The target is a nucleotide excision repair endonuclease from Bacillaceae.

Target sequence: MIKIVIPKTDVFILKQKQLGDISEPKLSSIYGFTDYRKIPRDVAGIYMFFNKNGELLYCGQTVKLRQRIRSHFNGTTVINFNLDEVYKIAVFFVPDALDREIYESYIINKLEAKYNIDKVFFRKVEPLPNSNNHN

Starting nanobody, numbered sequentially rather than by an antibody scheme: EVQLVESGGGLVQAGGSLRLSCAASGFTDPISVTTWYRQAPGKEREWVAAIFTGDIINYADSVKGRFTISRDNSKNTVYLQMNSLKPEDTAVYYCNVEVHPDIYTRYEYWGQGTQVTVSS

Structure prediction before any mutation:
């Protein structure tokens, strides 16, 4: 495997217990991740979901980091694992589209992401089943 | 030893202005992000504004257009200029600094907080 220097994380968002009556959608069924809005609107980059043990659960790339992360947690995207496993969200900013593709593929395989299906070369994967907003 | 010292809090009338400072010292690694948080009595701490490496800046919707975050790297100091202050801006304001040496690791540091009180 070639060696790529992975950039330092720009934003860490740790799991927080949601307190009080909050009108905003939760990022998880138990915890709000209310600090996720520290991620600037309309910024492109790489996002990574980690569990409590520091294992990479999922890695993705997008032109809109905050919006994509929110969409995963509010059920508007199809994902194949329980998002309540997510303890830490880490993102770094990458404006170039080619660089995002390279980083995503590298990180998925270098860090052995548990739940990615596309761009996986360190394990066998099965295609996602047909679903309509189903986990 | 790492230290964060907030200053500039106080009592001000609604519509007034304050400038908060967060002076950082003792850091051996580059600071990755400086964030202002605030906490009003009986409420959850909420983020207010953040400034990242490369001067990417982000504001909470409630303060956008009224607050300006800035940095003076020669003084290792981050400022929060607060204009058009409202009574609902009353809170203890905290400076938070993070150092990110790699993709996994977050070192986090908090200041002591500075009280901002906005009267009608």
């Amino acid at each position: 495997m070639i060696k790529i220097v992975i950039p330092k994380t720009d934003v860490f968002i740790l799991k927080q217990k949601q307190l009080g009556d909050i009108s905003e959608p939760k990022l998880s069924s138990i915890y709000g991740f209310t600090d996720y809005r520290k991620i600037p609107r309309d910024v492109a980059g790489i996002y990574m979901f980690f569990n409590k043990n520091g294992e990479l659960l999922y890695c993705g790339q997008t032109v809109k980091l905050r919006q994509r992360i929110r969409s995963h947690f509010n059920g508007t995207t199809v994902i194949n694992f329980n998002l309540d496993e997510v303890y830490k969200i880490a993102v770094f900013f990458v404006p170039d589209a080619l660089d995002r593709e390279i980083y995503e593929s590298y990180i998925i395989n270098k860090l052995e992401a548990k739940y990615n299906i596309d761009k996986v070369f360190f394990r066998k994967v099965e295609p996602l089943p047909n679903s309509n907003n189903h986990n | 030893e790492v230290q964060l010292v907030e200053s500039g809090g106080g009592l001000v009338q609604a519509g007034g202005s304050l400038r908060l400072s967060c002076a950082a010292s003792g850091f051996t690694d580059p600071i990755s992000v400086t964030t202002w948080y605030r906490q009003a009595p009986g409420k959850e701490r909420e983020w207010v504004a953040a400034i990242f490496t490369g001067d990417i800046i982000n504001y909470a919707d409630s303060v956008k257009g009224r607050f300006t975050i800035s940095r003076d790297n020669s003084k290792n100091t981050v400022y929060l200029q607060m204009n058009s202050l409202k009574p609902e801006d009353t809170a203890v304001y905290y400076c938070n600094v993070e150092v990110h040496p790699d993709i996994y690791t977050r070192y986090e540091y908090w200041g002591q907080g500075t009280q901002v009180t906005v009267s009608s």

Nothing here is measured in a laboratory: all structures and outcomes are computed predictions.

## Mutant 1: N58→H

N58→H in the binder's CDR2 is a predicted setback relative to the baseline, the best design so far and here the starting nanobody. Asparagine hydrogen-bonds to the backbone of target R37 and K38 and rests against P40. Histidine keeps only the P40 contact, and binder W47 loses touch with R37. The missing hydrogen bonds probably explain the decline, so N58 stays.

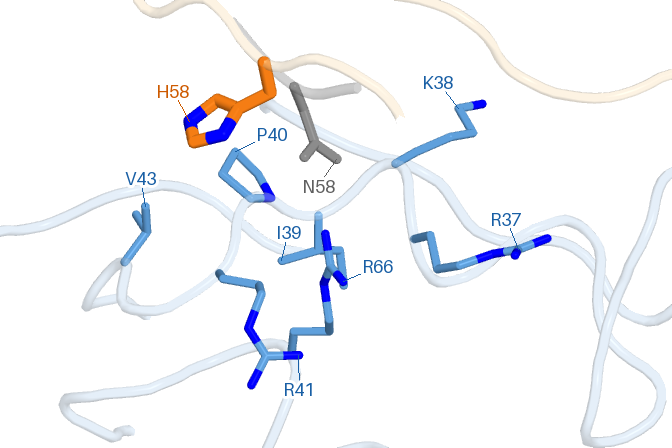
N58→H near target R37, K38 and P40, with the old side chain in gray, the new one in orange and target residues in blue. Each close-up shows one of several predicted models, with close polar atoms joined by dashes; the text goes by what most predictions agree on, which may be fewer bonds.

## Mutant 2: F52→V

F52→V in CDR2 appears to hurt predicted binding severely. The phenylalanine ring lies against target D10, V11, P40 and F93, whereas the valine mutant cannot be placed reliably on the target. Valine is also hydrophobic but is probably too short to span this patch.

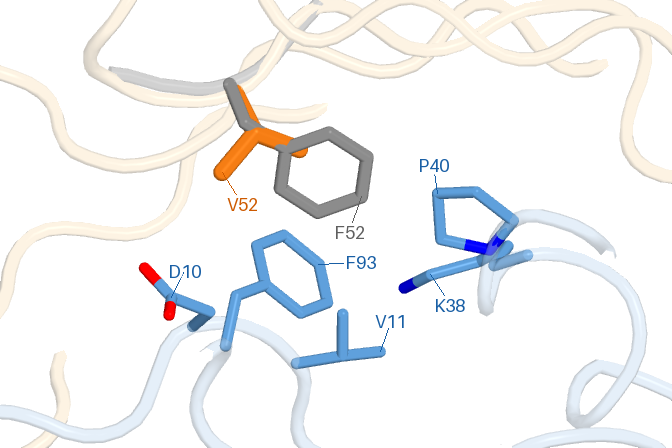
F52→V laid onto the baseline pose, with target D10, V11, P40 and F93.

## Mutant 3: F52→L and I103→Q

With F52→L and I103→Q together, the modelled interface binds far worse, and no dependable arrangement emerges. Leucine removes the aromatic ring from CDR2, while glutamine puts a polar group where CDR3 isoleucine meets the nonpolar target I6. Either could be responsible, and both are discarded.

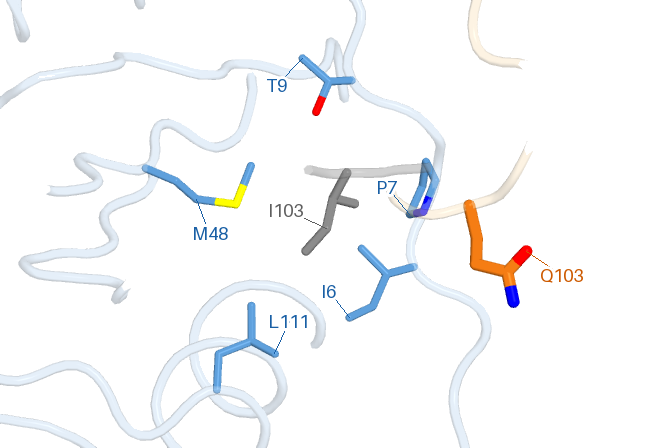
I103→Q laid onto the baseline pose, near target I6, T9, M48 and L111.

## Mutant 4: R106→I

If R106→I is introduced into CDR3, the target is expected to find the binder a looser partner. Both arginine and isoleucine lie against target F12, so the contacts do not explain the difference. R106 is retained.

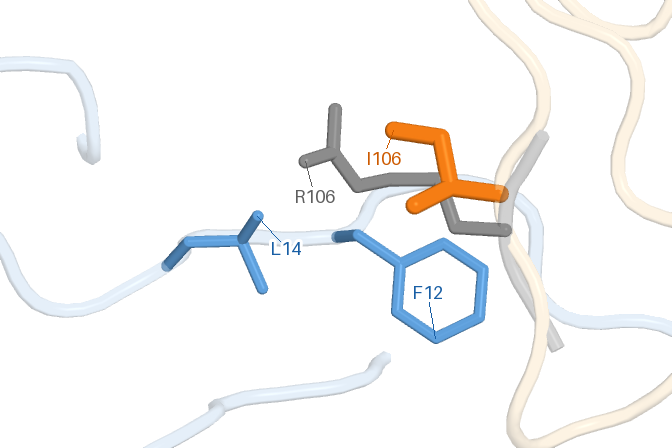
R106→I beside target F12 and L14.

## Mutant 5: E98→Q and D102→S

The CDR3 pair E98→Q and D102→S is likely a large setback. In the baseline, E98 forms a salt bridge with target K38, while D102 only grazes K8, T9 and F12. The mutant loses two negative charges and has no trustworthy binding geometry. The salt bridge is the more obvious suspect, although this pair cannot separate the two effects.

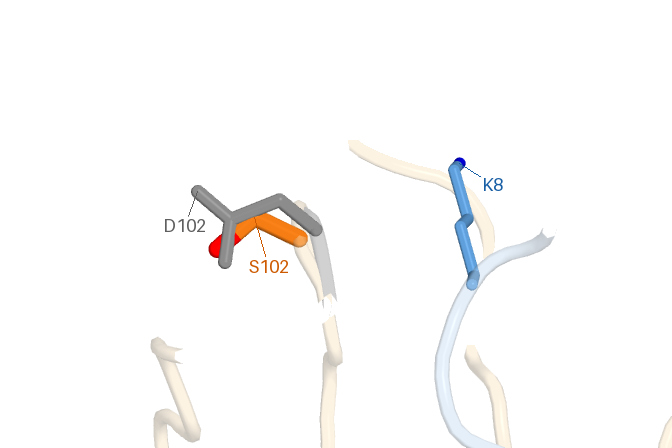
D102→S beside target K8.

## Mutant 6: H100→Y

H100→Y in CDR3 seems to damage predicted binding badly. Histidine hydrogen-bonds to the backbone of target T9 and nestles against T9 and F12. With tyrosine, the binder's position becomes uncertain. The larger ring probably cannot fit the same space and still reach that backbone.

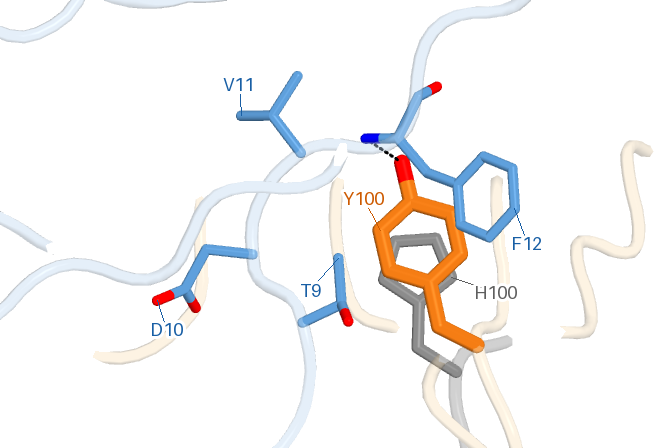
H100→Y alongside target T9 through F12.

## Mutant 7: I56→F

For the I56→F mutant, the interface is computed to bind worse. This CDR2 position touches target F93 before and after the change, and the larger ring finds no additional partner. The contacts give no clear reason for the decline, and isoleucine stays.

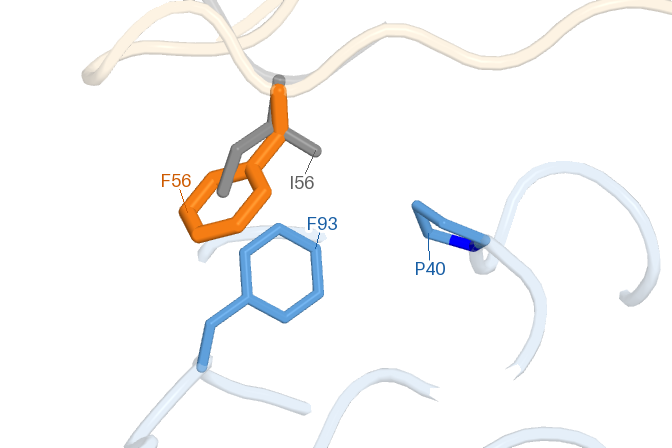
I56→F near target P40 and F93.

## Mutant 8: N58→Y

A binder carrying N58→Y is expected to be a much looser partner, and its placement on the target is unresolved. Both histidine and tyrosine thus fall short of asparagine here. Its compact amide appears suited to hydrogen bonding with the backbone of target R37 and K38, at a distance and angle that neither ring matches.

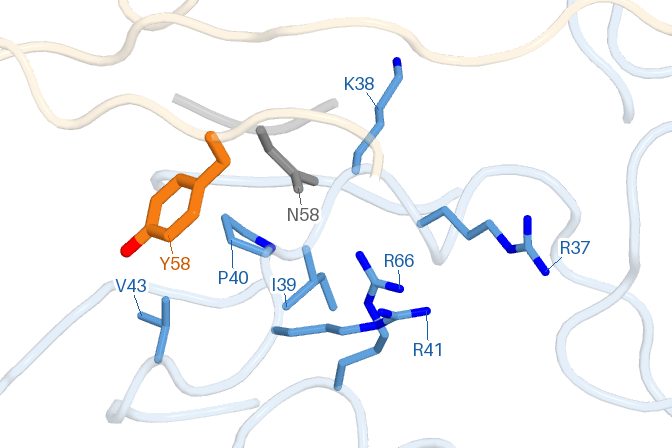
N58→Y beside target R37, K38, P40 and R41.

## Mutant 9: Y104→S

Y104→S in CDR3 is a predicted step backward. Tyrosine lies against target F50 and L111, and its backbone hydrogen-bonds to K88. Serine preserves that bond and the F50 contact but no longer reaches L111. Although binder I103 picks up target I107, the smaller side chain probably buries less nonpolar surface.

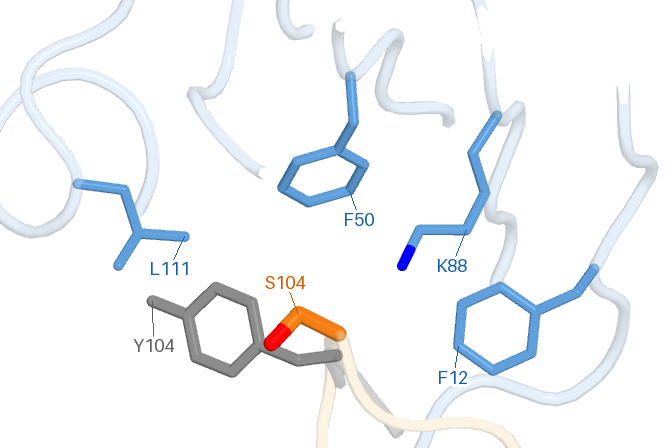
Y104→S near target F50, K88 and L111.

## Mutant 10: Y104→E

Y104→E appears to harm modelled binding greatly. Glutamate might seem a good match for nearby target K88, but the baseline's hydrogen bond there uses the binder's backbone, and the mutant yields no credible complex. A charge beside target F50 and L111 is plausibly more costly than the small, neutral serine. Y104 stays.

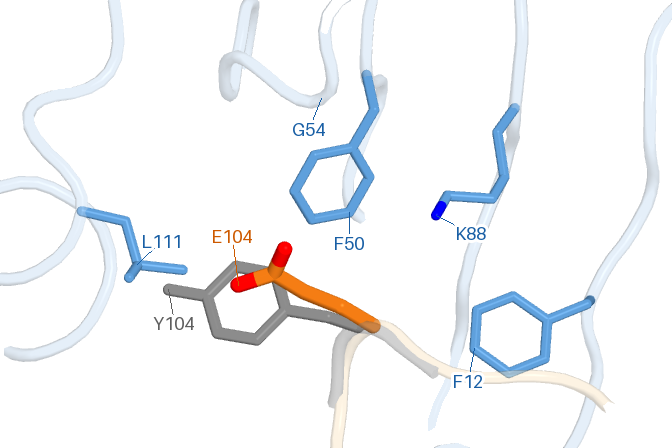
Y104→E near target F12, F50, K88 and L111.

## Mutant 11: E98→Q

With E98→Q alone, the interface is predicted to bind far worse. Glutamine has nearly the shape of glutamate but cannot form the salt bridge with target K38, and the binder again has no well-defined placement. This points to the charge as the important feature. The change is enough to account for mutant 5, leaving the effect of D102→S unknown.

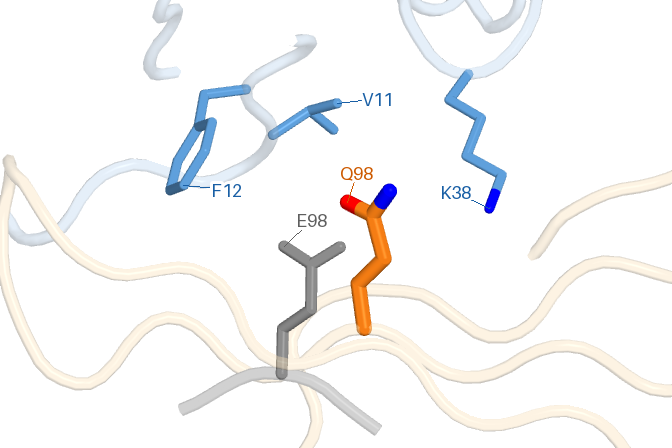
E98→Q near target V11, F12 and K38.

## Mutant 12: I103→Y

If I103→Y is built into CDR3, the target is expected to find the binder a tighter partner. Isoleucine touches target I6, whereas tyrosine also reaches M48, F50 and L111, keeping the backbone hydrogen bond to T9. The ring appears to fill a hydrophobic patch that isoleucine only partly covers.

Other contacts shift as well. Binder D102 gains a backbone-to-backbone hydrogen bond with T9, and Y104 settles against target G54 and K88. Binder F52 loses D10 and F93, and H100 no longer leans on T9. This mutant becomes the baseline.

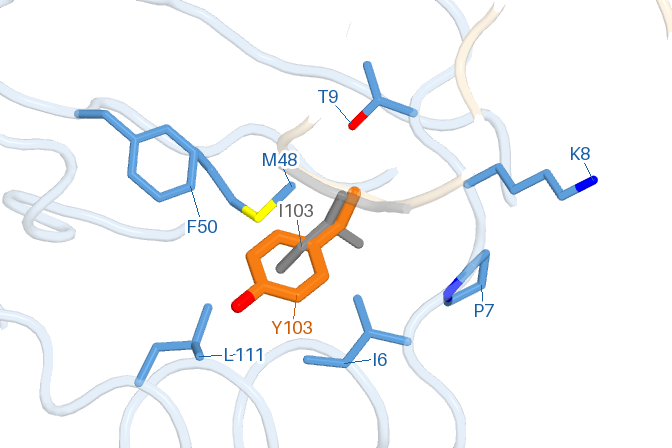
I103→Y among target I6, T9, M48, F50 and L111.

## Mutant 13: Y103→D

Y103→D is likely a major setback against the new baseline. A short, charged side chain replaces the ring that meets target I6, M48, F50 and L111, and no reliable complex is predicted. Burying a carboxylate among these residues would strip it of water without supplying a counter-charge.

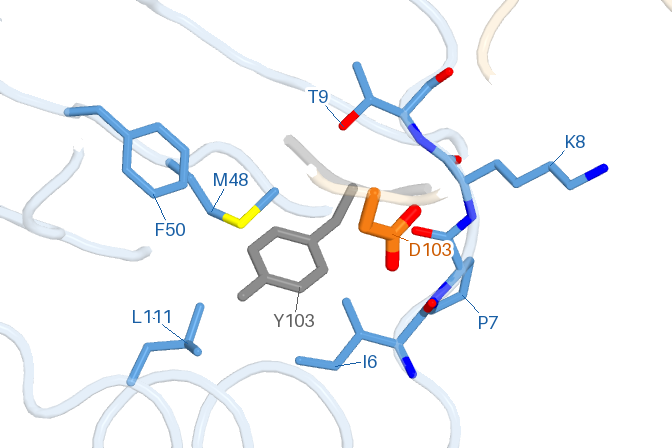
Y103→D laid onto the baseline pose, with target I6, M48, F50 and L111.

## Mutant 14: D102→N and Y103→V

D102→N with Y103→V seems to weaken computed binding sharply. Valine keeps target I6, M48 and the hydrogen bond to T9 but falls short of F50 and L111. Asparagine only brushes the target, and its backbone bond to T9 is gone. Binder F52, H100 and Y104 drift back toward their starting contacts. Poorer filling of the hydrophobic patch is a plausible cause, but D102→N may contribute, and neither change is kept.

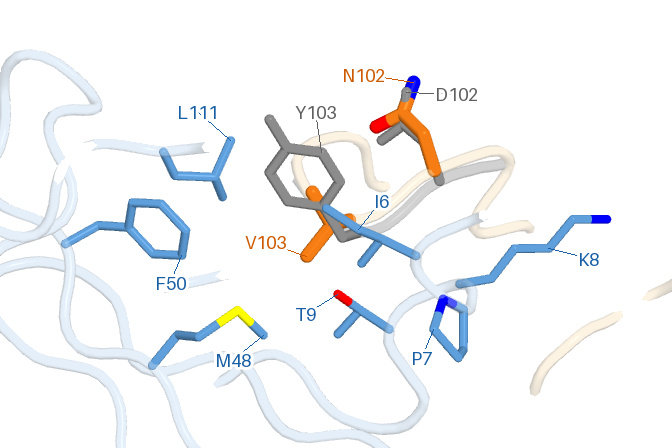
Y103→V and D102→N near target I6, T9, M48, F50 and L111.

## Mutant 15: E98→Q with Y103 present

For E98→Q on the Y103 baseline, the modelled interface binds far worse. This time the binder can be placed, but glutamine makes no lasting contact in place of the salt bridge to target K38. Binder F52 regains D10 and F93, and H100 regains T9, without making up the loss. The charge appears to matter on both backgrounds, so E98 stays.

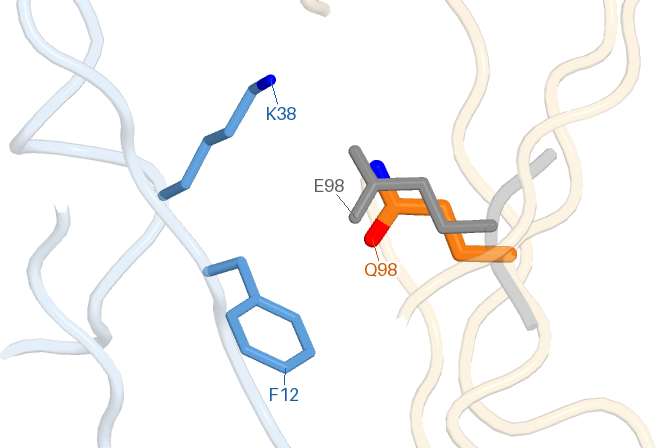
E98→Q beside target F12 and K38.

## Mutant 16: Y103→G

A binder with Y103→G is predicted to be a far looser partner, with no settled position on the target. Glycine could still make the backbone bond to target T9, but it offers no side chain to I6, M48, F50 or L111 and makes the loop more flexible. Together with the other changes at 103, this suggests that the site needs bulk as well as nonpolar surface.

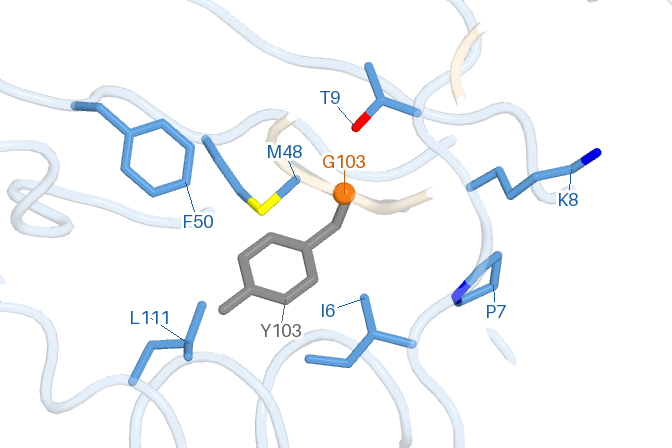
Y103→G near target I6, T9, M48, F50 and L111.

## Mutant 17: G54→R and Y104→F

The binder changes G54→R and Y104→F together are a predicted improvement. In CDR2, glycine has no persistent contact, whereas arginine forms a salt bridge with target D10. Binder F52 also recovers target F93. In CDR3, phenylalanine keeps tyrosine's contacts with the target's F50, G54 and K88, including the backbone hydrogen bond, so the hydroxyl looks dispensable. The new salt bridge is an attractive explanation, but neither change is tested alone. Both enter the baseline.

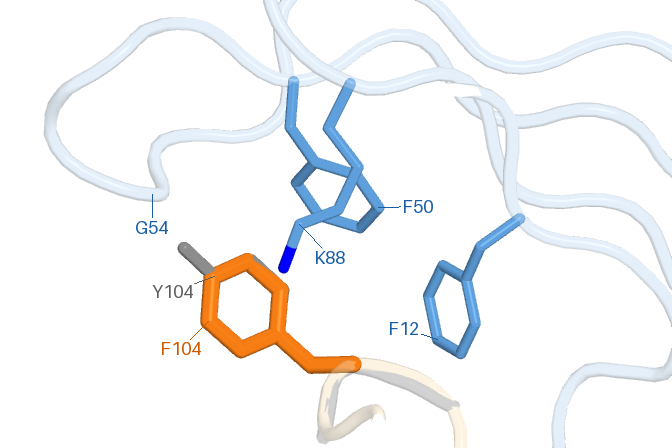
Y104→F near target F12, F50, G54 and K88.

## Mutant 18: V33→E

V33→E in CDR1 seems to help predicted binding. Valine makes only glancing contact with target D10, while the longer glutamate forms a salt bridge with target K38. That pairing probably explains the gain, and it agrees with the cost of removing an acidic partner from K38 in the E98→Q mutants. The change is kept.

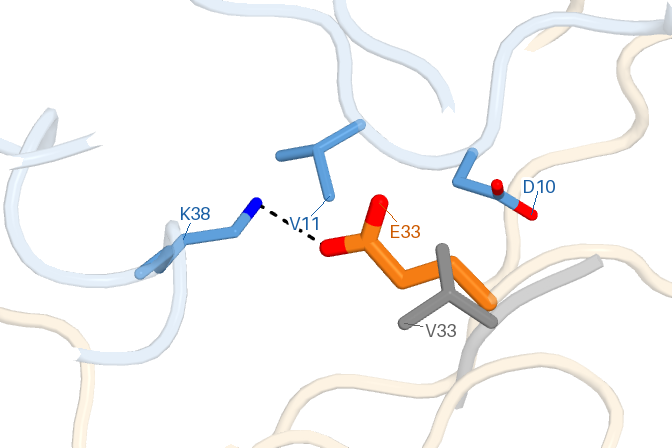
V33→E near target D10, V11 and K38.

## Final design

The best design overall is mutant 18, which carries V33→E, G54→R, I103→Y and Y104→F. It is predicted to bind far better than the starting nanobody, and its interface is modelled with confidence.

Final sequence: EVQLVESGGGLVQAGGSLRLSCAASGFTDPISETTWYRQAPGKEREWVAAIFTRDIINYADSVKGRFTISRDNSKNTVYLQMNSLKPEDTAVYYCNVEVHPDYFTRYEYWGQGTQVTVSS

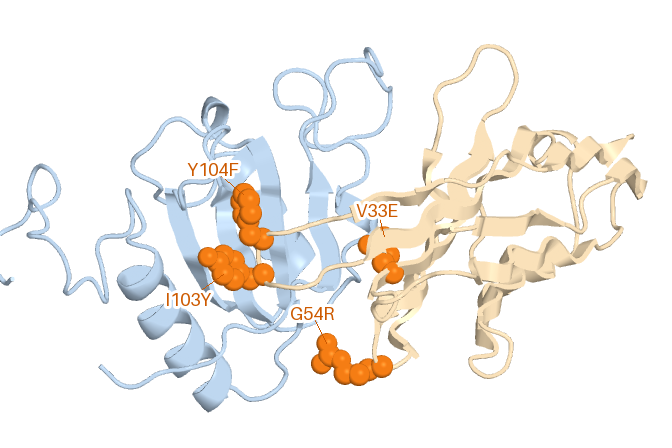
The final complex, with the target in pale blue, the binder in pale orange and the side chains that differ from the start as orange spheres.

## What the target wants

The predictions favor aromatic side chains at binder positions 103 and 104. Tyrosine at 103 covers target I6, M48, F50 and L111, and phenylalanine or tyrosine at 104 meets target F50, G54 and K88. Backbone hydrogen bonds tie these two positions to target T9 and K88. A second nonpolar patch, target V11, P40 and F93, suits binder F52, with I56 alongside.

They also favor acidic side chains near target K38. Binder E33 supplies the salt bridge in the final model, and E98 is worth keeping because neutralizing it is costly on both earlier baselines. Binder R54 complements target D10, although its separate contribution is unknown. Compact polar residues, N58 and H100, suit the target backbone at R37, K38 and T9, while framework Y37 and W47 lie against target D35 and K38.

The predictions argue against small or acidic side chains at 103 and 104, a smaller one at 52, larger rings at 56, 58 and 100, and isoleucine in place of R106.